Scientist: How does a minibinder grip a site where exposed aromatic rings lie among lysines, arginines and bare loop backbone? That is the problem posed by this NUDIX hydrolase from Alphaproteobacteria.

The target sequence is: MAPMSAGVLLYRRRGAEVDVLLVHPGGPFWRNKDAGSWQIPKGLIEPGEDASAAARREVEEELGIRLTGEFHRLGQLRQAGGKLVEAFALEQQVDIHAVESNLFEMEWPPRSGKMQSFPEIDEARWFALSSASPSMLISQRPLLDWLADYLRNDDSSASPLER

The 80-residue starting binder is: MLEIDLYPKNSKEEFEIAKKALEELAKENGYTLKKIEYDETSDIIVAIFEEEVSKELINDVGEVLHDNLGPSSYPEPINR

Modelled complex:
Amino acid sequence: MAPMSAGVLLYRRRGAEVDVLLVHPGGPFWRNKDAGSWQIPKGLIEPGEDASAAARREVEEELGIRLTGEFHRLGQLRQAGGKLVEAFALEQQVDIHAVESNLFEMEWPPRSGKMQSFPEIDEARWFALSSASPSMLISQRPLLDWLADYLRNDDSSASPLER
Amino acid sequence: MLEIDLYPKNSKEEFEIAKKALEELAKENGYTLKKIEYDETSDIIVAIFEEEVSKELINDVGEVLHDNLGPSSYPEPINR
């Protein structure tokens, strides 16, 4: 059984613009990688757990925040190596300066014998929906179109289904 | 050909997870993984790809290690 993750594309309205919240992985391998490295906050779905429940639990834990409200399901992503991610959307303001990431430890520099701590997420940032794509993991870029389509259809007609 | 050493948190215990992750990466993303094995002497995992080094390949390996083995897992391409 392949592990599956669930994540949330948090967004906010800023006048006619929409911003999306992305996170950057911490640690020395990712520290100097920017373009193509940002992603939605996400985590593993536990056995028997609903994807939406997993998304809420993992994102709240990963960012140290509380999410309120009902998710809209955007779709399923296929990441490098075939990993599946159930993606949801939620409109919510997040104070990116209040985000608290868990730490992890690793030996660094390599083969030094020195254990160092790094945040699992070293930055959370709002990106304009219209310009976020180059910063994102290639596999996650469809989220931007899916969100834009959702918001357009919601604005121009009643959303026919709710799950 | 490109040799990449893999540094999961515990190479021996996580070898099968790392191997599966890289096999799926090769299959899904069209890389050719020639060999992957745990080297008991050095206590590392060694993967050999047919492709030449590229930022895309290294980042994809980094991504699948992170996603399957956690944030402390990383690749180190070996220069010759």
């Amino acid at each position: 059984m392949a592990p599956m993750s669930a994540g949330v594309l948090l967004y906010r309205r800023r006048g006619a613009e929409v911003d999306v919240l992305l996170v950057h992985p911490g640690g020395p391998f990712w520290r100097n990688k920017d373009a193509g490295s940002w992603q939605i906050p996400k985590g593993l779905i536990e056995p028997g757990e609903d994807a939406s429940a997993a998304a809420r639990r993992e994102v709240e834990e990963e960012l140290g925040i509380r999410l309120t409200g009902e998710f809209h399901r955007l779709g399923q992503l296929r990441q490098a190596g075939g990993k599946l991610v159930e993606a949801f959307a939620l409109e919510q303001q997040v104070d990116i300066h209040a985000v608290e990431s868990n730490l992890f430890e690793m030996e660094w520099p390599p083969r030094s014998g020195k254990m160092q701590s790094f945040p699992e997420i070293d930055e959370a940032r709002w990106f304009a929906l219209s310009s976020a794509s180059p910063s994102m993991l290639i596999s996650q870029r469809p989220l931007l179109d899916w969100l834009a389509d959702y918001l357009r259809n919601d604005d121009s007609s009643a959303s026919p289904l709710e799950r | 050909m490109l040799e990449i050493d893999l540094y999961p948190k515990n190479s021996k215990e996580e070898f099968e997870i790392a191997k599966k992750a890289l096999e799926e990466l090769a299959k899904e993303n069209g890389y050719t993984l020639k060999k992957i094995e745990y080297d008991e002497t050095s206590d590392i995992i060694v993967a050999i790809f047919e492709e030449e080094v590229s930022k895309e390949l290294i980042n994809d390996v980094g991504e699948v290690l992170h996603d399957n083995l956690g944030p402390s897992s990383y690749p180190e391409p070996i220069n010759r």

Colleague: Every structure and binding outcome we discuss is computed rather than measured. Mutations are always in the binder, and each design is compared with the best so far, the working design.

Scientist: What does E24N/P75L do, in helix 1 and strand 4?

Colleague: It is expected to help, and becomes the working design. Asn24 only grazes target Gly81, where glutamate packs, while Leu75 keeps proline's contact with target Phe29. Leucine may suit a strand better, but neither mutation is isolated.

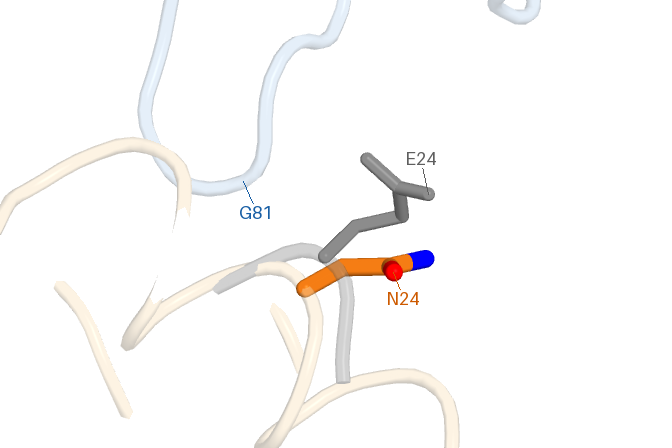
E24N beside target Gly81, with the old side chain gray, the new one orange and the target blue. Each close-up shows one of several predicted models, with close polar atoms joined by dashes; only those that persist from model to model count as bonds in the text.

Scientist: And E63D/P71N/L75Y?

Colleague: This is predicted to weaken binding greatly, so it is dropped. Asp63 still hydrogen-bonds to target Gln79, and Asn71 and Tyr75 still meet target Phe104 and Phe29, respectively. Binder Ile58 loses that Phe29 contact, but these small differences hardly explain the decline.

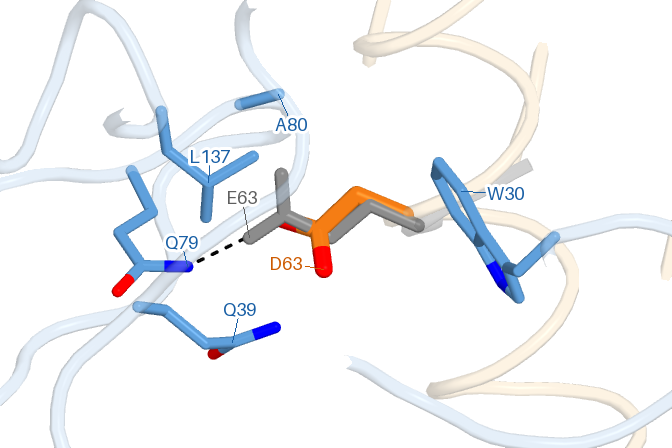
E63D with target Trp30, Gln39, Gln79, Ala80 and Leu137.

Scientist: What about L25E/N29L/P71I?

Colleague: It is expected to hurt badly. The binder cannot be placed reliably, so its new contacts are unknown. In the working design, Leu25 covers target Ala80 and Gly81, Asn29 hydrogen-bonds to that glycine's backbone, and Pro71 rests on target Phe104. Putting charge into a nonpolar contact and removing an amide could both be costly.

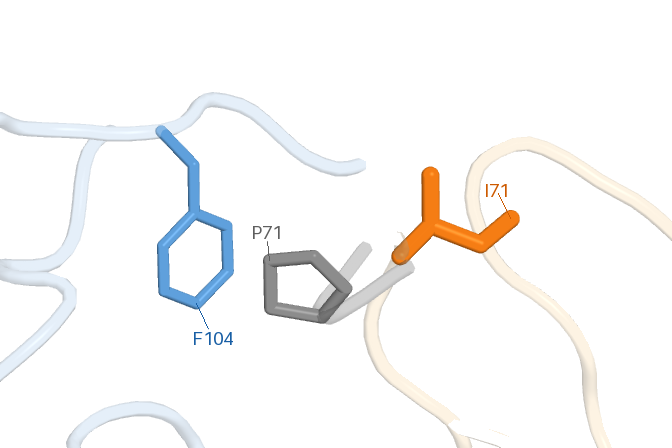
P71I laid onto the earlier design's pose, beside target Phe104.

Scientist: How does D60L/H66K fare, in helix 2?

Colleague: It is predicted to weaken binding. Leu60 makes less contact with target Ala80 than aspartate does. His66 touches target Phe29 and hydrogen-bonds to target Trp30, whereas Lys66 lies against target Pro25, near target Lys42. Trading a hydrogen bond for repulsion between positive charges is a plausible penalty.

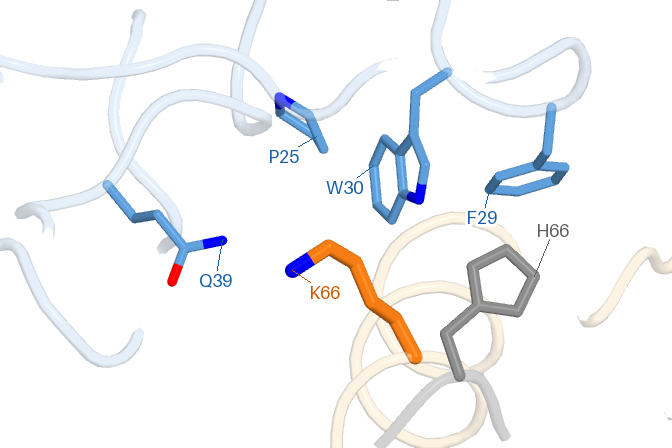
H66K among target Pro25, Phe29, Trp30 and Gln39.

Scientist: And N24E/N29A/S42K?

Colleague: That combination is expected to hurt. Glu24 regains packing against target Gly81, and binder Lys42 makes a backbone hydrogen bond to target Arg111, which serine only brushes. Alanine, however, cannot replace Asn29's hydrogen bond, and binder Glu28 loses target Gly81 and Gly82. The looser hold on that loop may outweigh the gains.

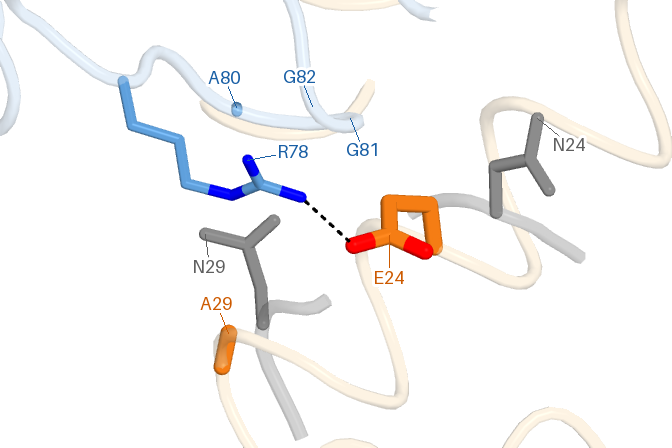
N24E/N29A near target Arg78, Ala80, Gly81 and Gly82.

Scientist: What happens with S42K/N59L/S73F?

Colleague: These are predicted to strengthen binding, and all three carry forward. Phe73 in strand 4 reaches target Phe29, where serine has no steady contact. Leu59 packs against target Lys33 and Gly36, giving up asparagine's contact with target Trp30 and hydrogen bonds to target Ala35 and Gly36 backbone. Binder position 42 stays marginal. Added nonpolar contact may explain the gain, though no single mutation can claim it.

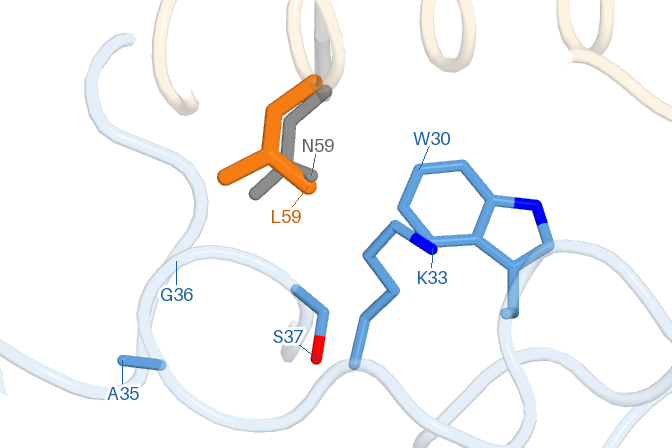
N59L with target Trp30, Lys33, Ala35, Gly36 and Ser37.

Scientist: Then L59F/V64S, both in helix 2?

Colleague: Predicted binding is about unchanged, so the working design stays. Phe59 adds target Trp30 and Ser37 to leucine's contacts, while Ser64 loses valine's packing against target Ala80. The effects may cancel, or both may be small.

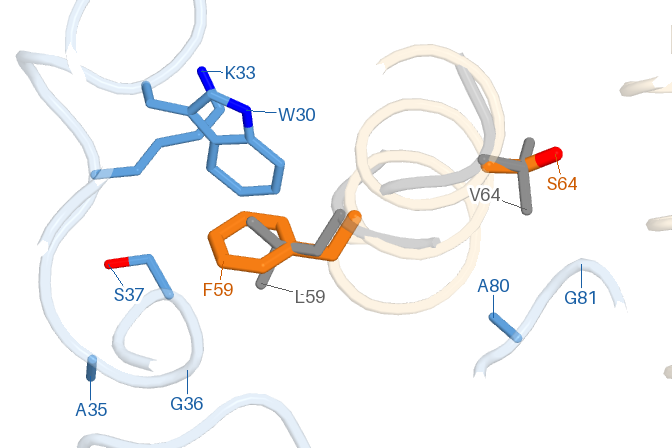
L59F/V64S with target Trp30, Lys33, Gly36, Ser37, Ala80 and Gly81.

Scientist: What of E28D/G62P/V64S?

Colleague: It is expected to hurt. Asp28 keeps the salt bridge to target Arg78, Ser64 here retains target Ala80, and Pro62 meets target Phe29 and Trp30 more fully than glycine. Those contacts don't explain the loss, but proline lacks a backbone NH and may destabilize helix 2.

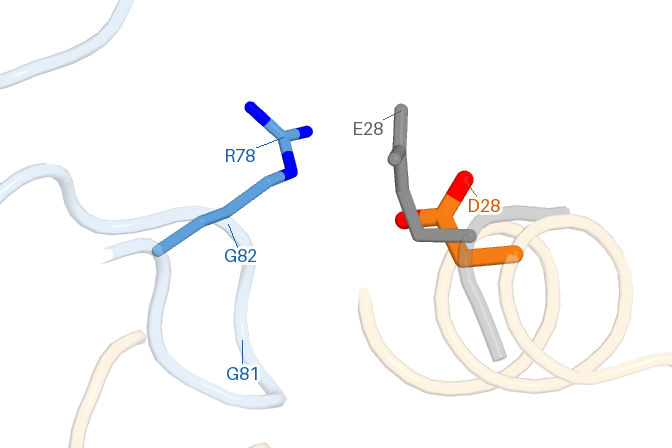
E28D beside target Arg78, Gly81 and Gly82.

Scientist: And I58Y/G62W, along that helix?

Colleague: Binding is predicted to weaken sharply, with no reliable placement. In the working design, Ile58 lies against target Phe29, and Gly62 just brushes that ring and target Trp30. There may be too little room for two bulky aromatics.

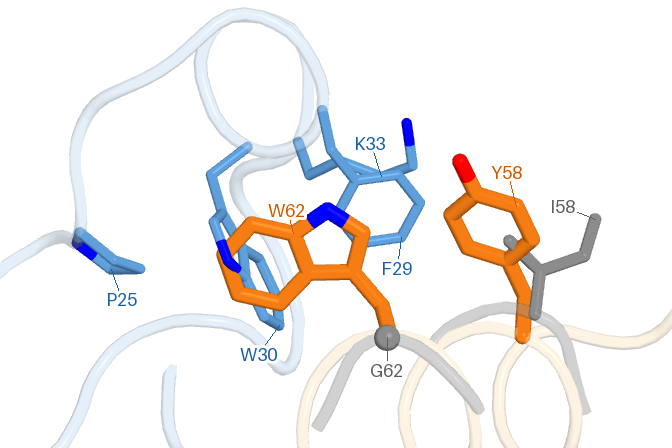
I58Y/G62W laid onto the earlier design's pose, with target Pro25, Phe29, Trp30 and Lys33.

Scientist: How about E28R/V64Y/Y74W?

Colleague: This is expected to hurt greatly. Arg28 replaces a salt bridge to target Arg78 with a like-charge encounter. Tyr64 meets target Gly81 and Lys83 instead of Ala80, and Trp74 keeps target Phe29 and Trp108 but swaps Pro28 for Pro110. The whole binder shifts, perhaps from repulsion and added bulk together.

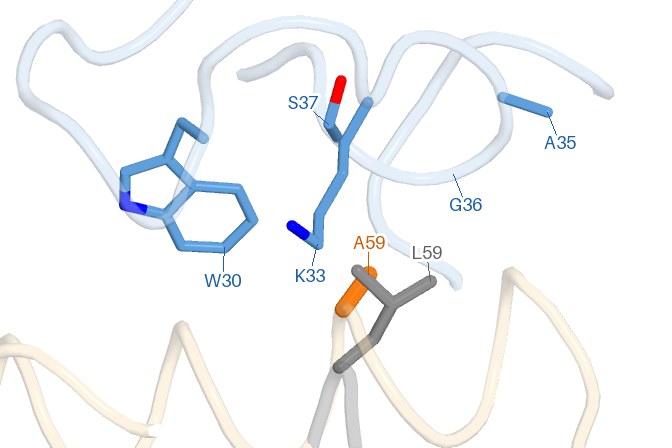
L59A near target Trp30, Lys33, Ala35, Gly36 and Ser37.

Scientist: And L59A/H66Q/L75G, which comes just before that design and starts from the same working design?

Colleague: It is expected to make little difference. Ala59 and Gly75 lose most of the leucines' packing, against target Lys33 and Gly36 and against target Phe29, respectively. Gln66 preserves histidine's hydrogen bond to target Trp30. Neither leucine appears essential here.

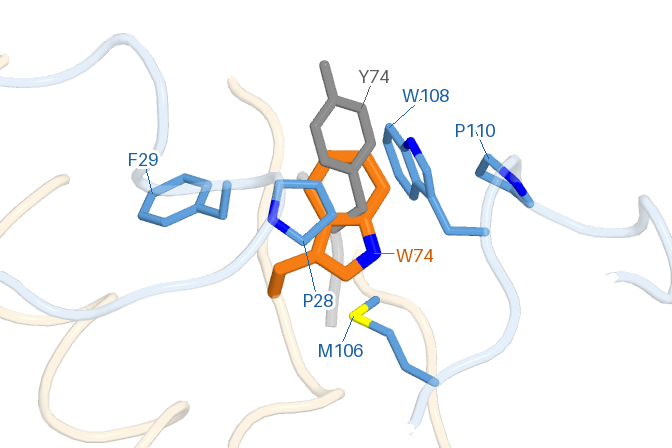
Y74W among target Pro28, Phe29, Met106, Trp108 and Pro110.

Scientist: What does V64W/P71F/S72Y give?

Colleague: It is predicted to weaken binding severely, and no dependable pose emerges. In the working design, Val64 meets target Ala80, while Pro71 and Ser72 form part of a loop beside target Phe104. Three large rings may crowd these close approaches, though there are no new contacts to confirm that.

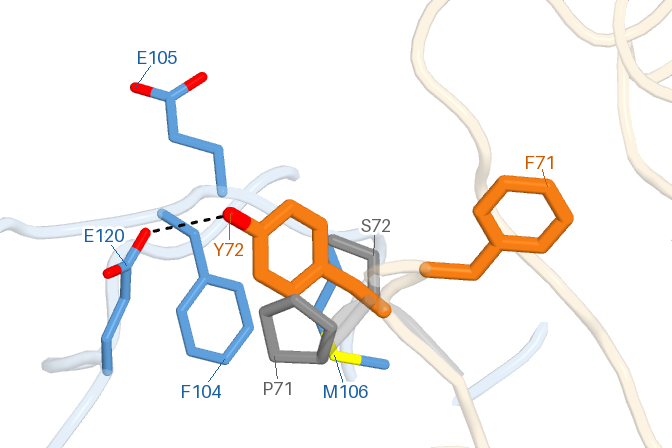
S72Y/P71F with target Phe104, Glu105, Met106 and Glu120.

Scientist: And N10D/N24E/H66Q?

Colleague: Expected binding holds about level. Binder position 10 still has no steady contact, and position 24 remains peripheral. Gln66 reproduces histidine's packing and hydrogen bond with target Trp30, suggesting that an amide can stand in for the ring.

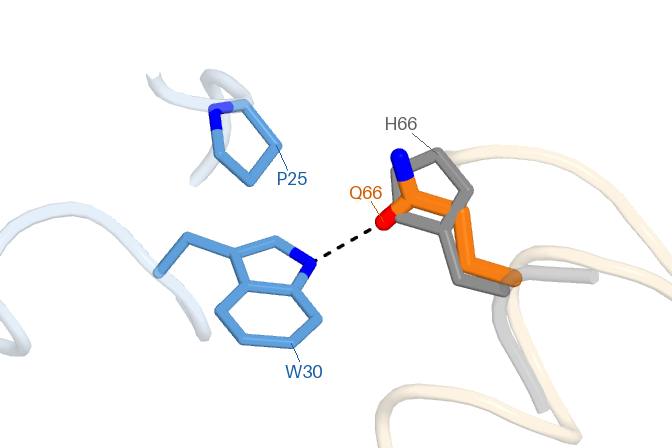
H66Q beside target Pro25 and Trp30.

Scientist: What about N29S/L59R/L75S?

Colleague: No real change is predicted. Ser29 hydrogen-bonds to the backbone of target Ala80 instead of Gly81, so it still holds that loop. Arg59 keeps target Lys33 and bonds to target Ala35's backbone, while Ser75 largely releases target Phe29. Polar replacements seem tolerable in this combination.

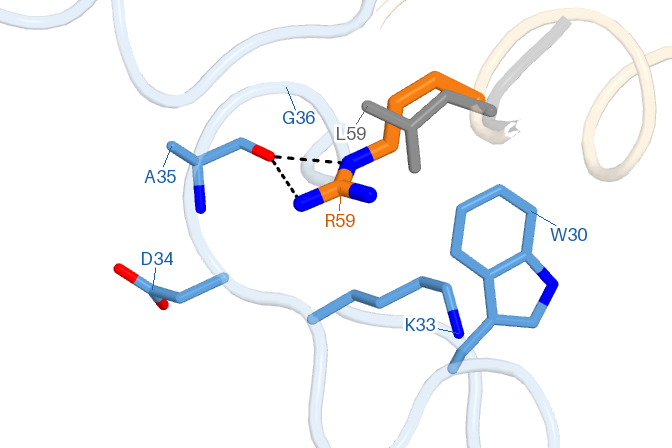
L59R with target Trp30, Lys33, Asp34, Ala35 and Gly36.

Scientist: How does E28M/E63Q/L75R compare?

Colleague: It is expected to hurt substantially. Met28 touches target Arg78 but cannot form a salt bridge. Gln63 retains only target Leu137, losing glutamate's hydrogen bonds to target Gln79, Ser139 and the Ala80 backbone. Arg75 leaves target Phe29. Removing two acids and adding a base probably suits this positively charged site poorly.

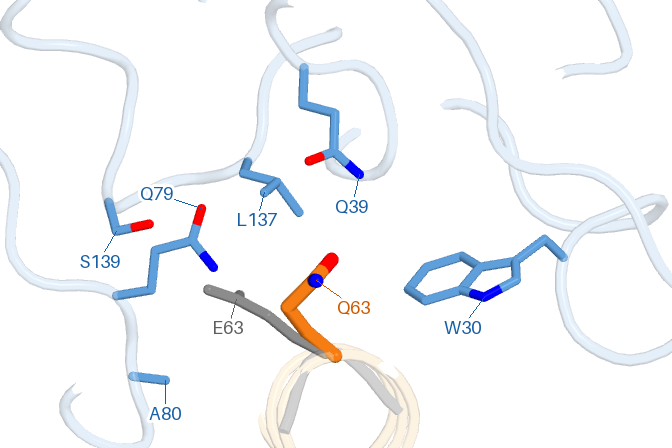
E63Q among target Trp30, Gln39, Gln79, Ala80, Leu137 and Ser139.

Scientist: And T41D/L65I/D67N?

Colleague: This is predicted to strengthen binding, and becomes the working design. Asp67's salt bridges to target Lys42 and Lys83 disappear, but Asn67 hydrogen-bonds to target Lys42 and Gln79, and binder Asn68 picks up target Lys83. Asp41 only brushes target Arg111, and position 65 still has no steady contact. The neutral network may fit better, although the other mutations could contribute indirectly.

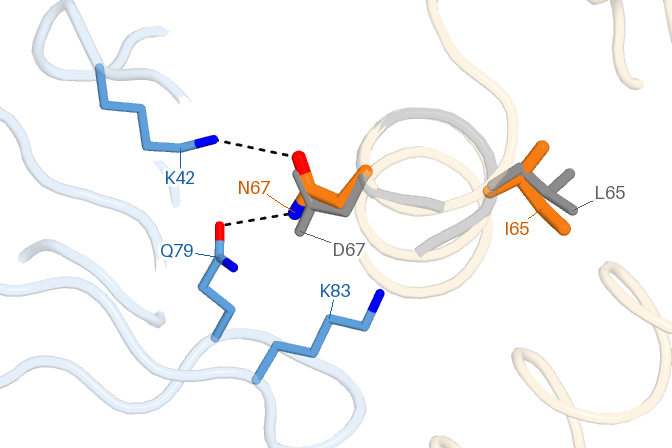
D67N/L65I with target Lys42, Gln79 and Lys83.

Scientist: What follows from L59V/F73L?

Colleague: It is expected to be roughly neutral, so it isn't kept. Val59 meets target Trp30 instead of Lys33 and Gly36, and Leu73 loses phenylalanine's contact with target Phe29. The ring at binder position 73 therefore seems dispensable here.

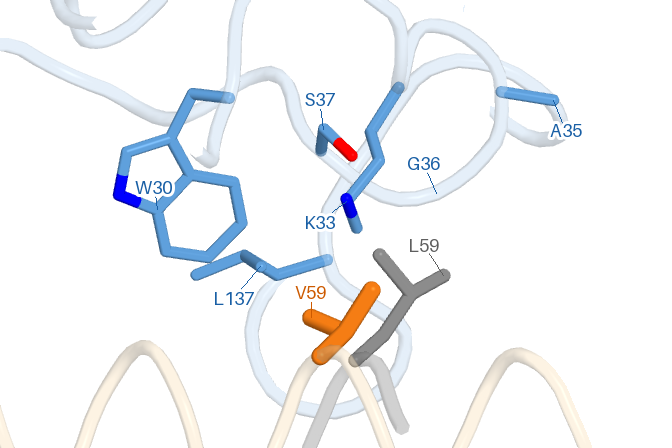
L59V near target Trp30, Lys33, Gly36 and Leu137.

Scientist: Which design is best overall?

Colleague: The one combining E24N/P75L, S42K/N59L/S73F and T41D/L65I/D67N. It is predicted to bind far better than the start, with a confidently modelled interface.

Its sequence is: MLEIDLYPKNSKEEFEIAKKALENLAKENGYTLKKIEYDEDKDIIVAIFEEEVSKELILDVGEVIHNNLGPSFYLEPINR

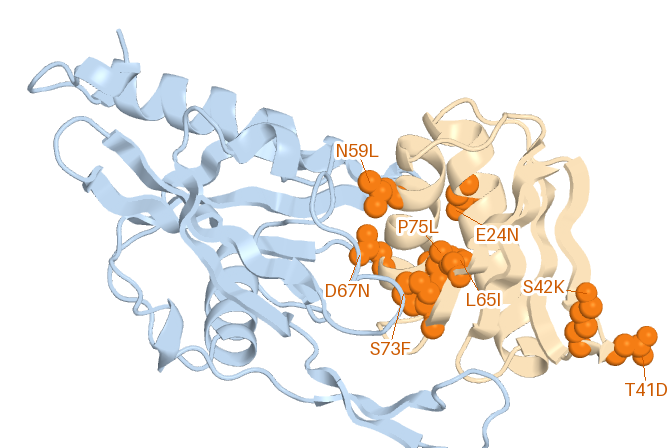
The final complex, with the target pale blue, the binder pale orange and side chains that differ from the start as orange spheres.

Scientist: So what does this target want from a binder?

Colleague: The predictions favor Glu28 facing target Arg78, nonpolar Leu25 over target Ala80 and Gly81, and a hydrogen-bonding asparagine or serine at binder position 29. Along helix 2, they favor Glu63 reaching target Ala80 and Ser139, histidine or glutamine at 66 for target Trp30, and asparagines at 67 and 68 for target Lys42, Gln79 and Lys83.

Binder Ile58 and Tyr74 cover target Phe29, the tyrosine also reaching target Trp108, while Pro71 covers target Phe104. Binder positions 59, 73 and 75 add packing but accept some substitutions, especially 59.

Because the mutations come in groups, the cautions are inferences. The predictions favor avoiding positive charge at binder positions 28 and 66, proline within helix 2, and large aromatics at 62, 64, 71 and 72.